# Mutating a nanobody against an FeS cluster biogenesis domain-containing protein

The binder covers a surface built from several strands, a stretch of helix and nearby loops on its target, an FeS cluster biogenesis domain-containing protein. Hydrophobic side chains lie among charged ones here. Every structure and outcome below is computed, not measured.

Target sequence: MRLKERELITVYLKKHLVTENSDGDETIIYSDKSVELKMNVQNAGGTVNAQIYGMRLPYIKACKYQGLVIKEGENELDGLCVFVESEDRPDYHIQSIQTFSTHLNIMIERL

Starting nanobody: DVQLQASGGGSVQAGGSLRLSCVASQNVFLFILLGWYRQVPGSQRERVALISGANLLYAGSVEGRFTISRDNAKNSIYLQMNNLKPEDSAVYYCRATGKDAYWGQGTQVTVSS

This is the structural model for those sequences.
């Protein structure tokens, strides 16, 4: 599969870090450094996704990505700036990554 | 709602090993943080090991001896505990954090010298 450029939007990947807040509870923050990527981003649908995500489904986007930066087993829960600026806090994070021969399917959830 | 069931505790001599298991009622990949905590009576719960995506974090006292892992197909996380010491004796709890935090009921680990 080859993604057409006009079907891609620019997103910014930020590594997530586990840290401790002032109360001693674990929390997630995101690196200030970002990586510019191109993805196809669409609303998630279908019976399989509804079974997996349940009531969370309206907050899920289905993405297709062709590149070498994101890899299954490495970037789960990393932040993505999708509809916000690269300097902003991510508005999404990576929920799951599925590897195919020509691309990755990436499910992302609104933060 | 989320239920967590921890198991695998028991009594061992120092230097021994145990493997703890925690089974969740929901897919574990849906949680931001998964981990193991332990508590000795009269003390606060201590973080032992956490997993968040590809990030693994260990308390300094267990690093190199304990390994946390996840099996998404079985909705489970594990704690492999090697070279156990008497100070590892505690009740071990698993925890899953998403919008809310959920705790397992705990499993007792007792290490005799």
């Amino acid at each position: 599969m080859r993604l057409k450029e006009r079907e891609l939007i620019t997103v910014y990947l930020k590594k997530h870090l586990v840290t401790e807040n002032s109360d001693g509870d674990e929390t997630i923050i995101y690196s200030d450094k970002s990586v510019e990527l191109k993805m196809n981003v669409q609303n998630a649908g279908g019976t399989v996704n509804a079974q997996i995500y349940g009531m969370r489904l309206p907050y899920i986007k289905a993405c297709k990505y062709q590149g070498l930066v994101i890899k299954e087993g490495e970037n789960e829960l990393d932040g993505l700036c999708v509809f916000v600026e690269s300097e902003d806090r991510p508005d999404y994070h990576i929920q799951s990554i599925q590897t195919f021969s020509t691309h990755l399917n990436i499910m992302i959830e609104r933060l | 709602d989320v239920q967590l069931q921890a198991s695998g505790g028991g009594s061992v001599q120092a230097g021994g090993s145990l493997r703890l298991s925690c089974v969740a009622s929901q897919n574990v990949f849906l949680f931001i943080l998964l981990g193991w905590y332990r508590q000795v009576p009269g003390s606060q719960r201590e973080r032992v090991a956490l997993i968040s995506g590809a990030n693994l974090l260990y308390a300094g006292s267990v690093e190199g001896r304990f390994t946390i892992s996840r099996d998404n197909a079985k909705n489970s996380i594990y704690l492999q505990m090697n070279n156990l010491k008497p100070e590892d004796s505690a009740v071990y709890y698993c925890r899953a954090t998403g919008k809310d935090a959920y705790w397992g009921q705990g499993t007792q680990v007792t290490v005799s010298s």

Numbering runs sequentially along each chain, without an antibody scheme. Initially, the binder's CDR1 loop meets the target's helix at Ile52 and Tyr53, CDR2 lies against target His16 and Val18, and framework and CDR3 residues converge on target Glu26. Each design mutates the reference, meaning the best design so far.

## Serine 52 to glycine

Modelled with the target, the serine 52 to glycine variant is seemingly a much weaker binder. In CDR2, Ser52 hydrogen-bonds to target His16 through both backbone and side chain. Glycine removes the side chain and may loosen the loop, and no reliable complex emerges.

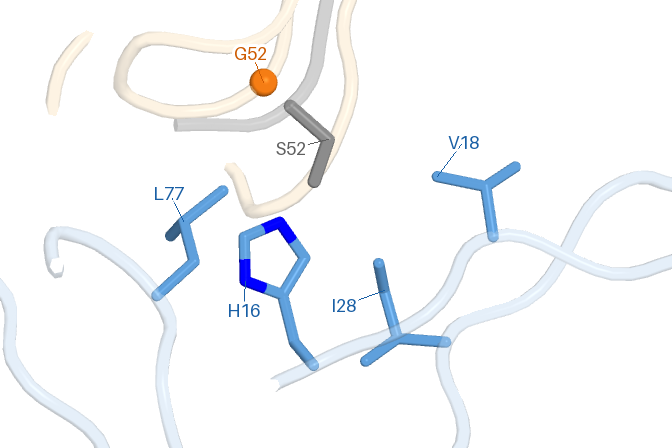
Serine 52 to glycine near target His16, Val18, Ile28 and Leu77, with the old side chain gray, the new orange and target residues blue. In every panel, a dashed line is a polar contact in that particular model; the text goes by what most predictions agree on, which may be fewer bonds.

## Leucine 50 to methionine

Swap leucine 50 to methionine and the predicted binding ends up far weaker. CDR2's Leu50 rests against target Glu26, whereas the mutant has no dependable placement. A longer, more flexible chain may fit poorly here.

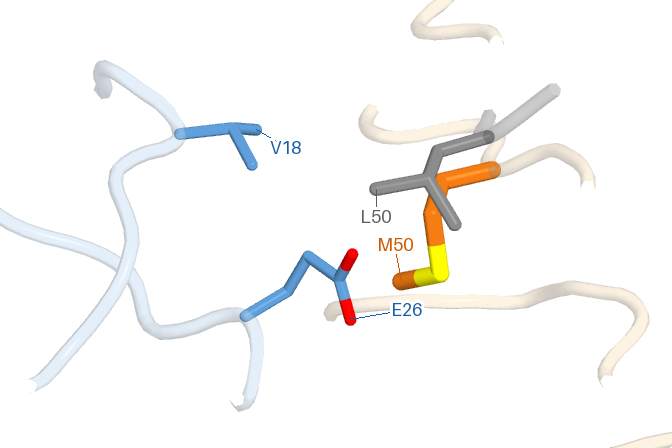
Leucine 50 to methionine beside target Val18 and Glu26.

## Leucine 30 to phenylalanine and glycine 53 to threonine

Together, leucine 30 to phenylalanine and glycine 53 to threonine are predicted to strongly disfavor complex formation. CDR1's Leu30 lies against target Tyr53 and Arg56, while CDR2's Gly53 grazes target His16, Glu76 and Leu77. The mutant's placement is uncertain, and added bulk at either position could be responsible.

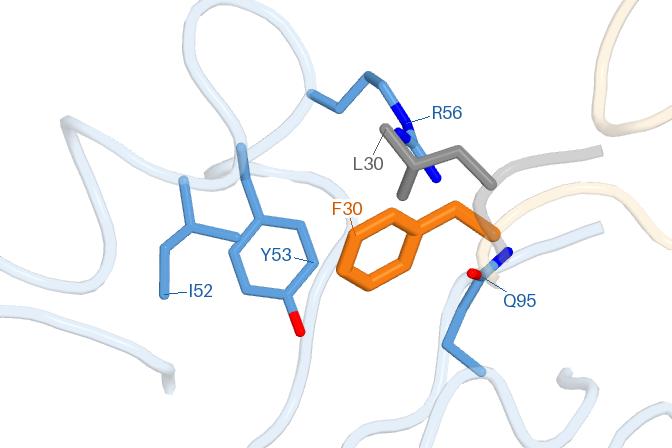
Leucine 30 to phenylalanine near target Ile52, Tyr53, Arg56 and Gln95.

## Leucine 30 to threonine and asparagine 55 to tyrosine

It seems that leucine 30 to threonine with asparagine 55 to tyrosine is unfavorable to modelled binding. Thr30 only brushes target Gln95, giving up leucine's packing and its backbone hydrogen bond to target Arg56. In CDR2, Tyr55 trades hydrogen bonds with target His16 for contact with target Val18, which binder Leu57 loses. Either mutation could account for the decline.

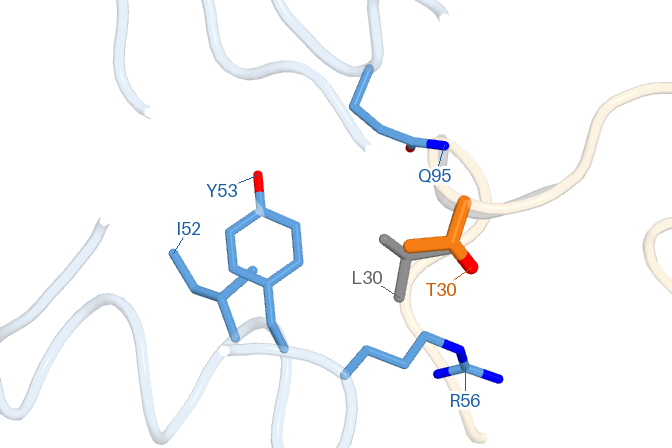
Leucine 30 to threonine near target Ile52, Tyr53, Arg56 and Gln95.

## Serine 52 to alanine and asparagine 55 to leucine

With serine 52 to alanine and asparagine 55 to leucine, predicted binding improves. Ala52 keeps the backbone hydrogen bond to target His16, and Leu55 packs against that histidine instead of hydrogen-bonding to it. Binder Phe29 gains packing with target Gln95 and binder Arg95 a salt bridge to target Asp25, though binder Leu33 leaves target Val18.

Nonpolar contact may suit the histidine ring, but neither mutation can be credited alone. This design becomes the reference.

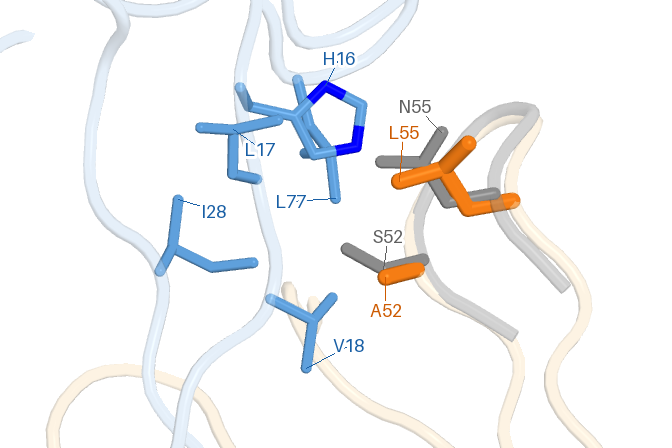
Serine 52 to alanine and asparagine 55 to leucine near target His16, Leu17, Val18, Ile28 and Leu77.

## Leucine 50 to valine and alanine 52 to valine

If leucine 50 to valine and alanine 52 to valine are both made, computed binding is severely compromised. The reference touches target Glu26 and His16 from these positions, but the mutant finds no convincing arrangement. Valine may be too short at 50, too bulky at 52, or both.

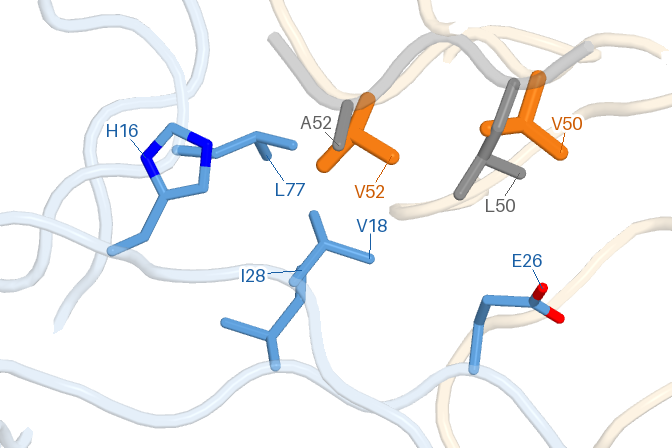
Leucine 50 to valine and alanine 52 to valine near target His16, Val18, Glu26, Ile28 and Leu77.

## Phenylalanine 29 to serine

The modelled phenylalanine 29 to serine variant appears a far weaker binder. CDR1's Phe29 presses against target Ile52, Tyr53 and Gln95. Serine retains only the backbone hydrogen bond to that glutamine, suggesting that the ring's broad nonpolar surface matters.

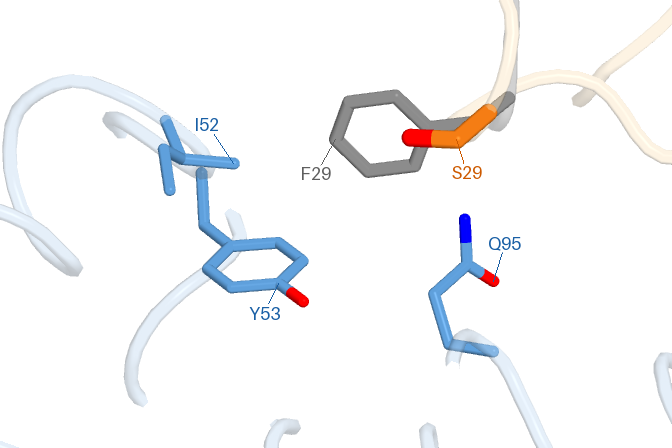
Phenylalanine 29 to serine beside target Ile52, Tyr53 and Gln95.

## Arginine 95 to tyrosine

Change arginine 95 to tyrosine and the binder ends up much weaker in the prediction. CDR3's Arg95 forms salt bridges with target Asp25 and Glu26. Neutral tyrosine cannot balance their negative charge, plausibly explaining why the complex becomes uncertain.

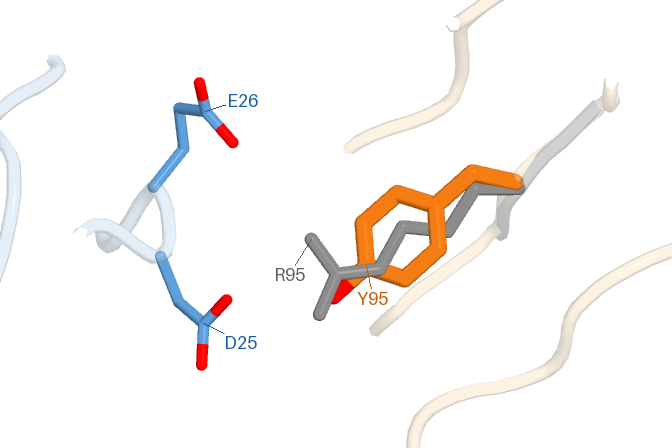
Arginine 95 to tyrosine, overlaid on the reference's pose, beside target Asp25 and Glu26.

## Glycine 98 to histidine

Glycine 98 to histidine likely favors complex formation, as modelled. CDR3's Gly98 makes no lasting target contact, whereas His98 hydrogen-bonds to target Arg56 and Glu109 and lies against the arginine. Histidine can both donate and accept hydrogen bonds, which may suit these oppositely charged partners. Binder Ile32 and Tyr37 also gain packing with target His93 and Glu26, respectively. This design is the new reference.

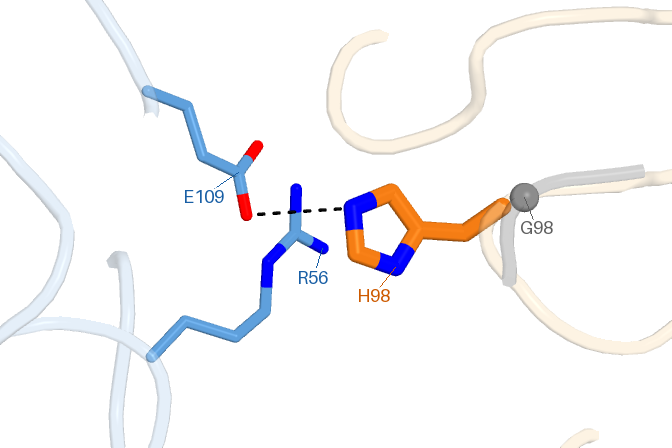
Glycine 98 to histidine beside target Arg56 and Glu109.

## Leucine 50 to methionine in the His98 reference

In this reference, leucine 50 to methionine seems unfavorable to predicted binding, though less drastically than before. Met50 reaches target Val18 as well as Glu26, but binder Tyr37 stops packing against that glutamate. Both methionine designs suggest that leucine's shape fits better.

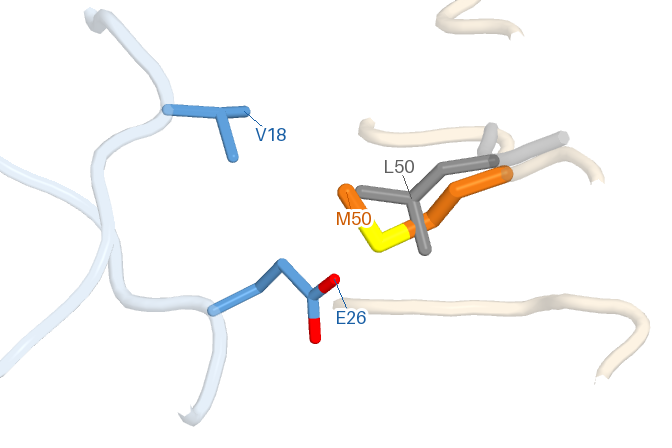
Leucine 50 to methionine with target Val18 and Glu26.

## Leucine 33 to tyrosine

If leucine 33 is mutated to tyrosine, predicted binding is essentially untouched. Both CDR1 side chains contact target Glu26 and Ile28. Binder Ala54 gains a backbone hydrogen bond to target Glu76 and binder Leu55 reaches target Leu17, while binder Leu30, Ile32 and Tyr37 each lose some packing. These shifts may cancel, and Leu33 stays.

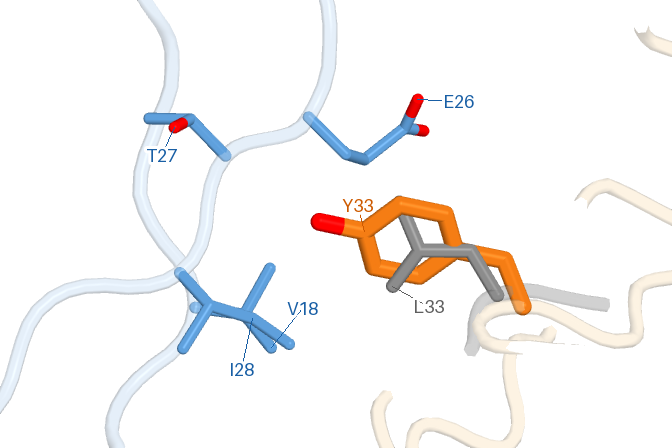
Leucine 33 to tyrosine near target Val18, Glu26, Thr27 and Ile28.

## Isoleucine 32 to asparagine

With isoleucine 32 to asparagine, computed binding improves. CDR1's Ile32 contacts target Ile28, Leu77 and His93, while Asn32 keeps only the leucine. The contacts do not explain the gain. This design becomes the reference.

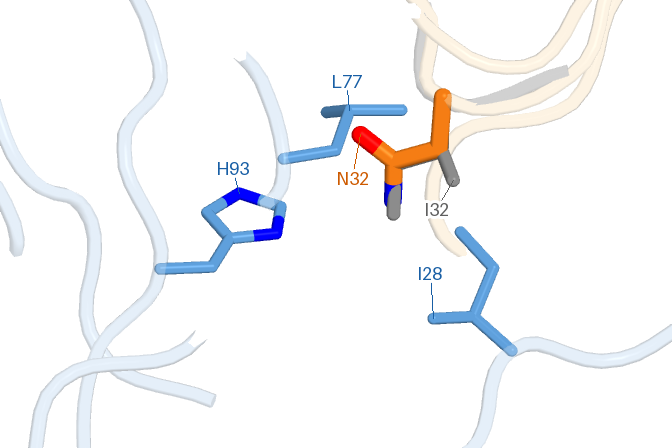
Isoleucine 32 to asparagine near target Ile28, Leu77 and His93.

## Leucine 57 to phenylalanine

Modelled in complex, the leucine 57 to phenylalanine variant seems no different as a binder. Either CDR2 side chain covers target Val18, although binder Phe29 loses packing with target Gln95 in the mutant. The larger ring apparently adds little, and Leu57 stays.

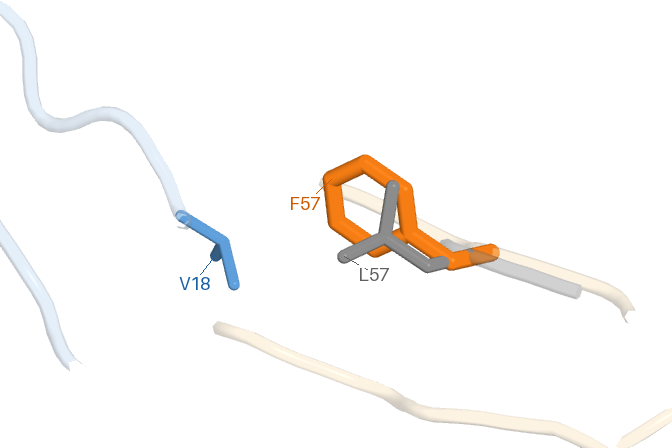
Leucine 57 to phenylalanine beside target Val18.

## Leucine 55 to proline

Swap leucine 55 to proline and the binder is expected to end up weaker. Both residues sit against target His16, so the contacts offer no explanation. Proline's constrained backbone may strain CDR2.

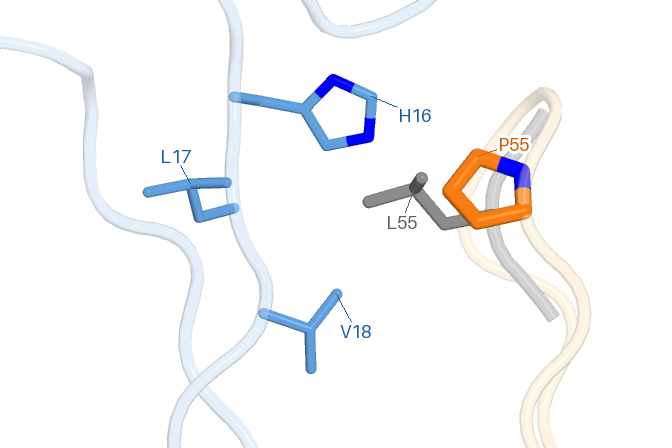
Leucine 55 to proline near target His16, Leu17 and Val18.

## Glycine 53 to methionine

Glycine 53 to methionine is predicted to strongly disfavor complex formation. Binder Gly53 only skims target His16, Glu76 and Leu77, yet the mutant cannot be placed reliably. There may be no room for a side chain, or the loop may need glycine's backbone freedom, consistent with the earlier design containing threonine here.

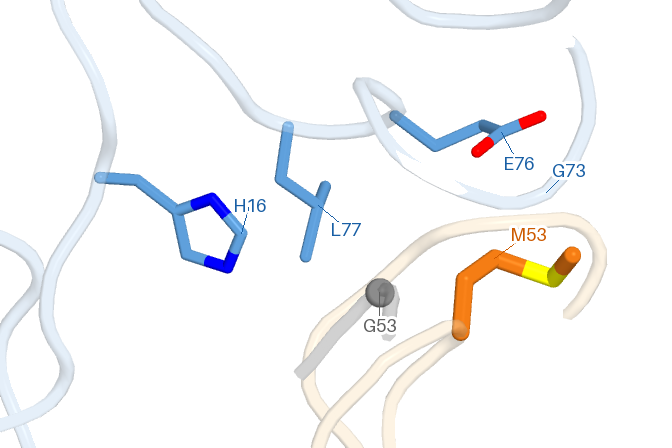
Glycine 53 to methionine near target His16, Gly73, Glu76 and Leu77.

## Leucine 30 to lysine

It seems that leucine 30 to lysine is very unfavorable to modelled binding. Leu30's packing against target Tyr53 and Arg56 gives way to an uncertain complex. Lysine's positive charge may be repelled by the arginine, and its slender chain may replace leucine poorly.

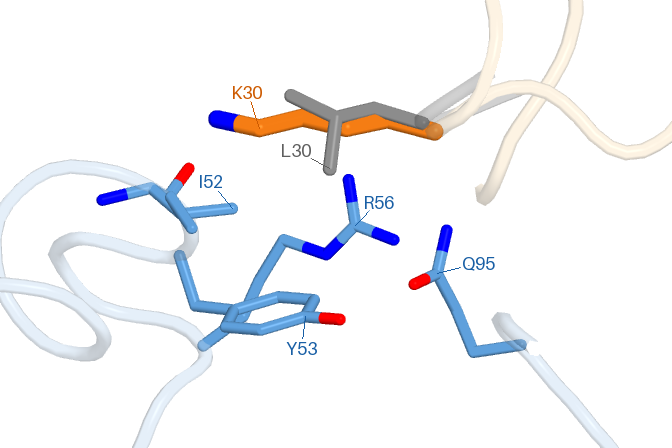
Leucine 30 to lysine, overlaid on the reference's pose, near target Ile52, Tyr53, Arg56 and Gln95.

## The resulting nanobody

The best design carries isoleucine 32 to asparagine, serine 52 to alanine, asparagine 55 to leucine and glycine 98 to histidine. It is predicted to bind far better than the starting nanobody, with a confidently modelled interface.

Final sequence: DVQLQASGGGSVQAGGSLRLSCVASQNVFLFNLLGWYRQVPGSQRERVALIAGALLLYAGSVEGRFTISRDNAKNSIYLQMNNLKPEDSAVYYCRATHKDAYWGQGTQVTVSS

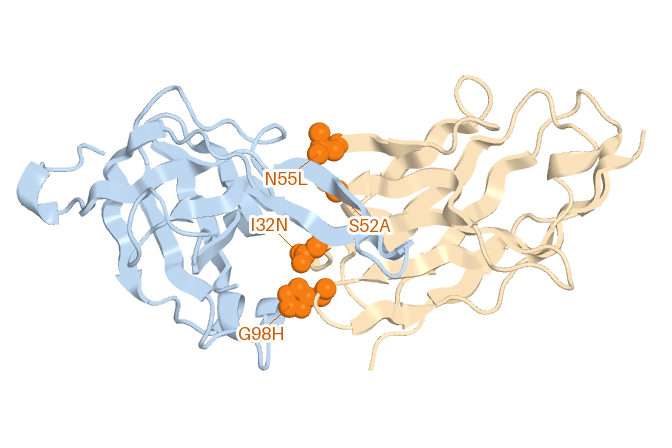
The final complex, with the target pale blue, the binder pale orange and side chains that differ from the start as orange spheres.

## What this target wants from a binder

Around the target's helix, the predictions favor hydrophobic packing from binder Phe29 and Leu30. Target Glu26 calls for positive charge from binder Arg47 and Arg95, a hydrogen bond from Tyr37 and packing from Leu50, although Arg47 and Tyr37 are never mutated here. Binder His98 suits target Arg56 and Glu109.

Near target His16, the predictions favor a small alanine at binder position 52 paired with leucine at 55, and glycine at 53. Asparagine is preferred to isoleucine at binder position 32 for unclear reasons, while 33 and 57 accept the aromatic replacements tried without benefit.

They argue against binder serine at 29, lysine at 30, methionine at 50 or 53, glycine at 52, proline at 55 and an uncharged tyrosine at 95.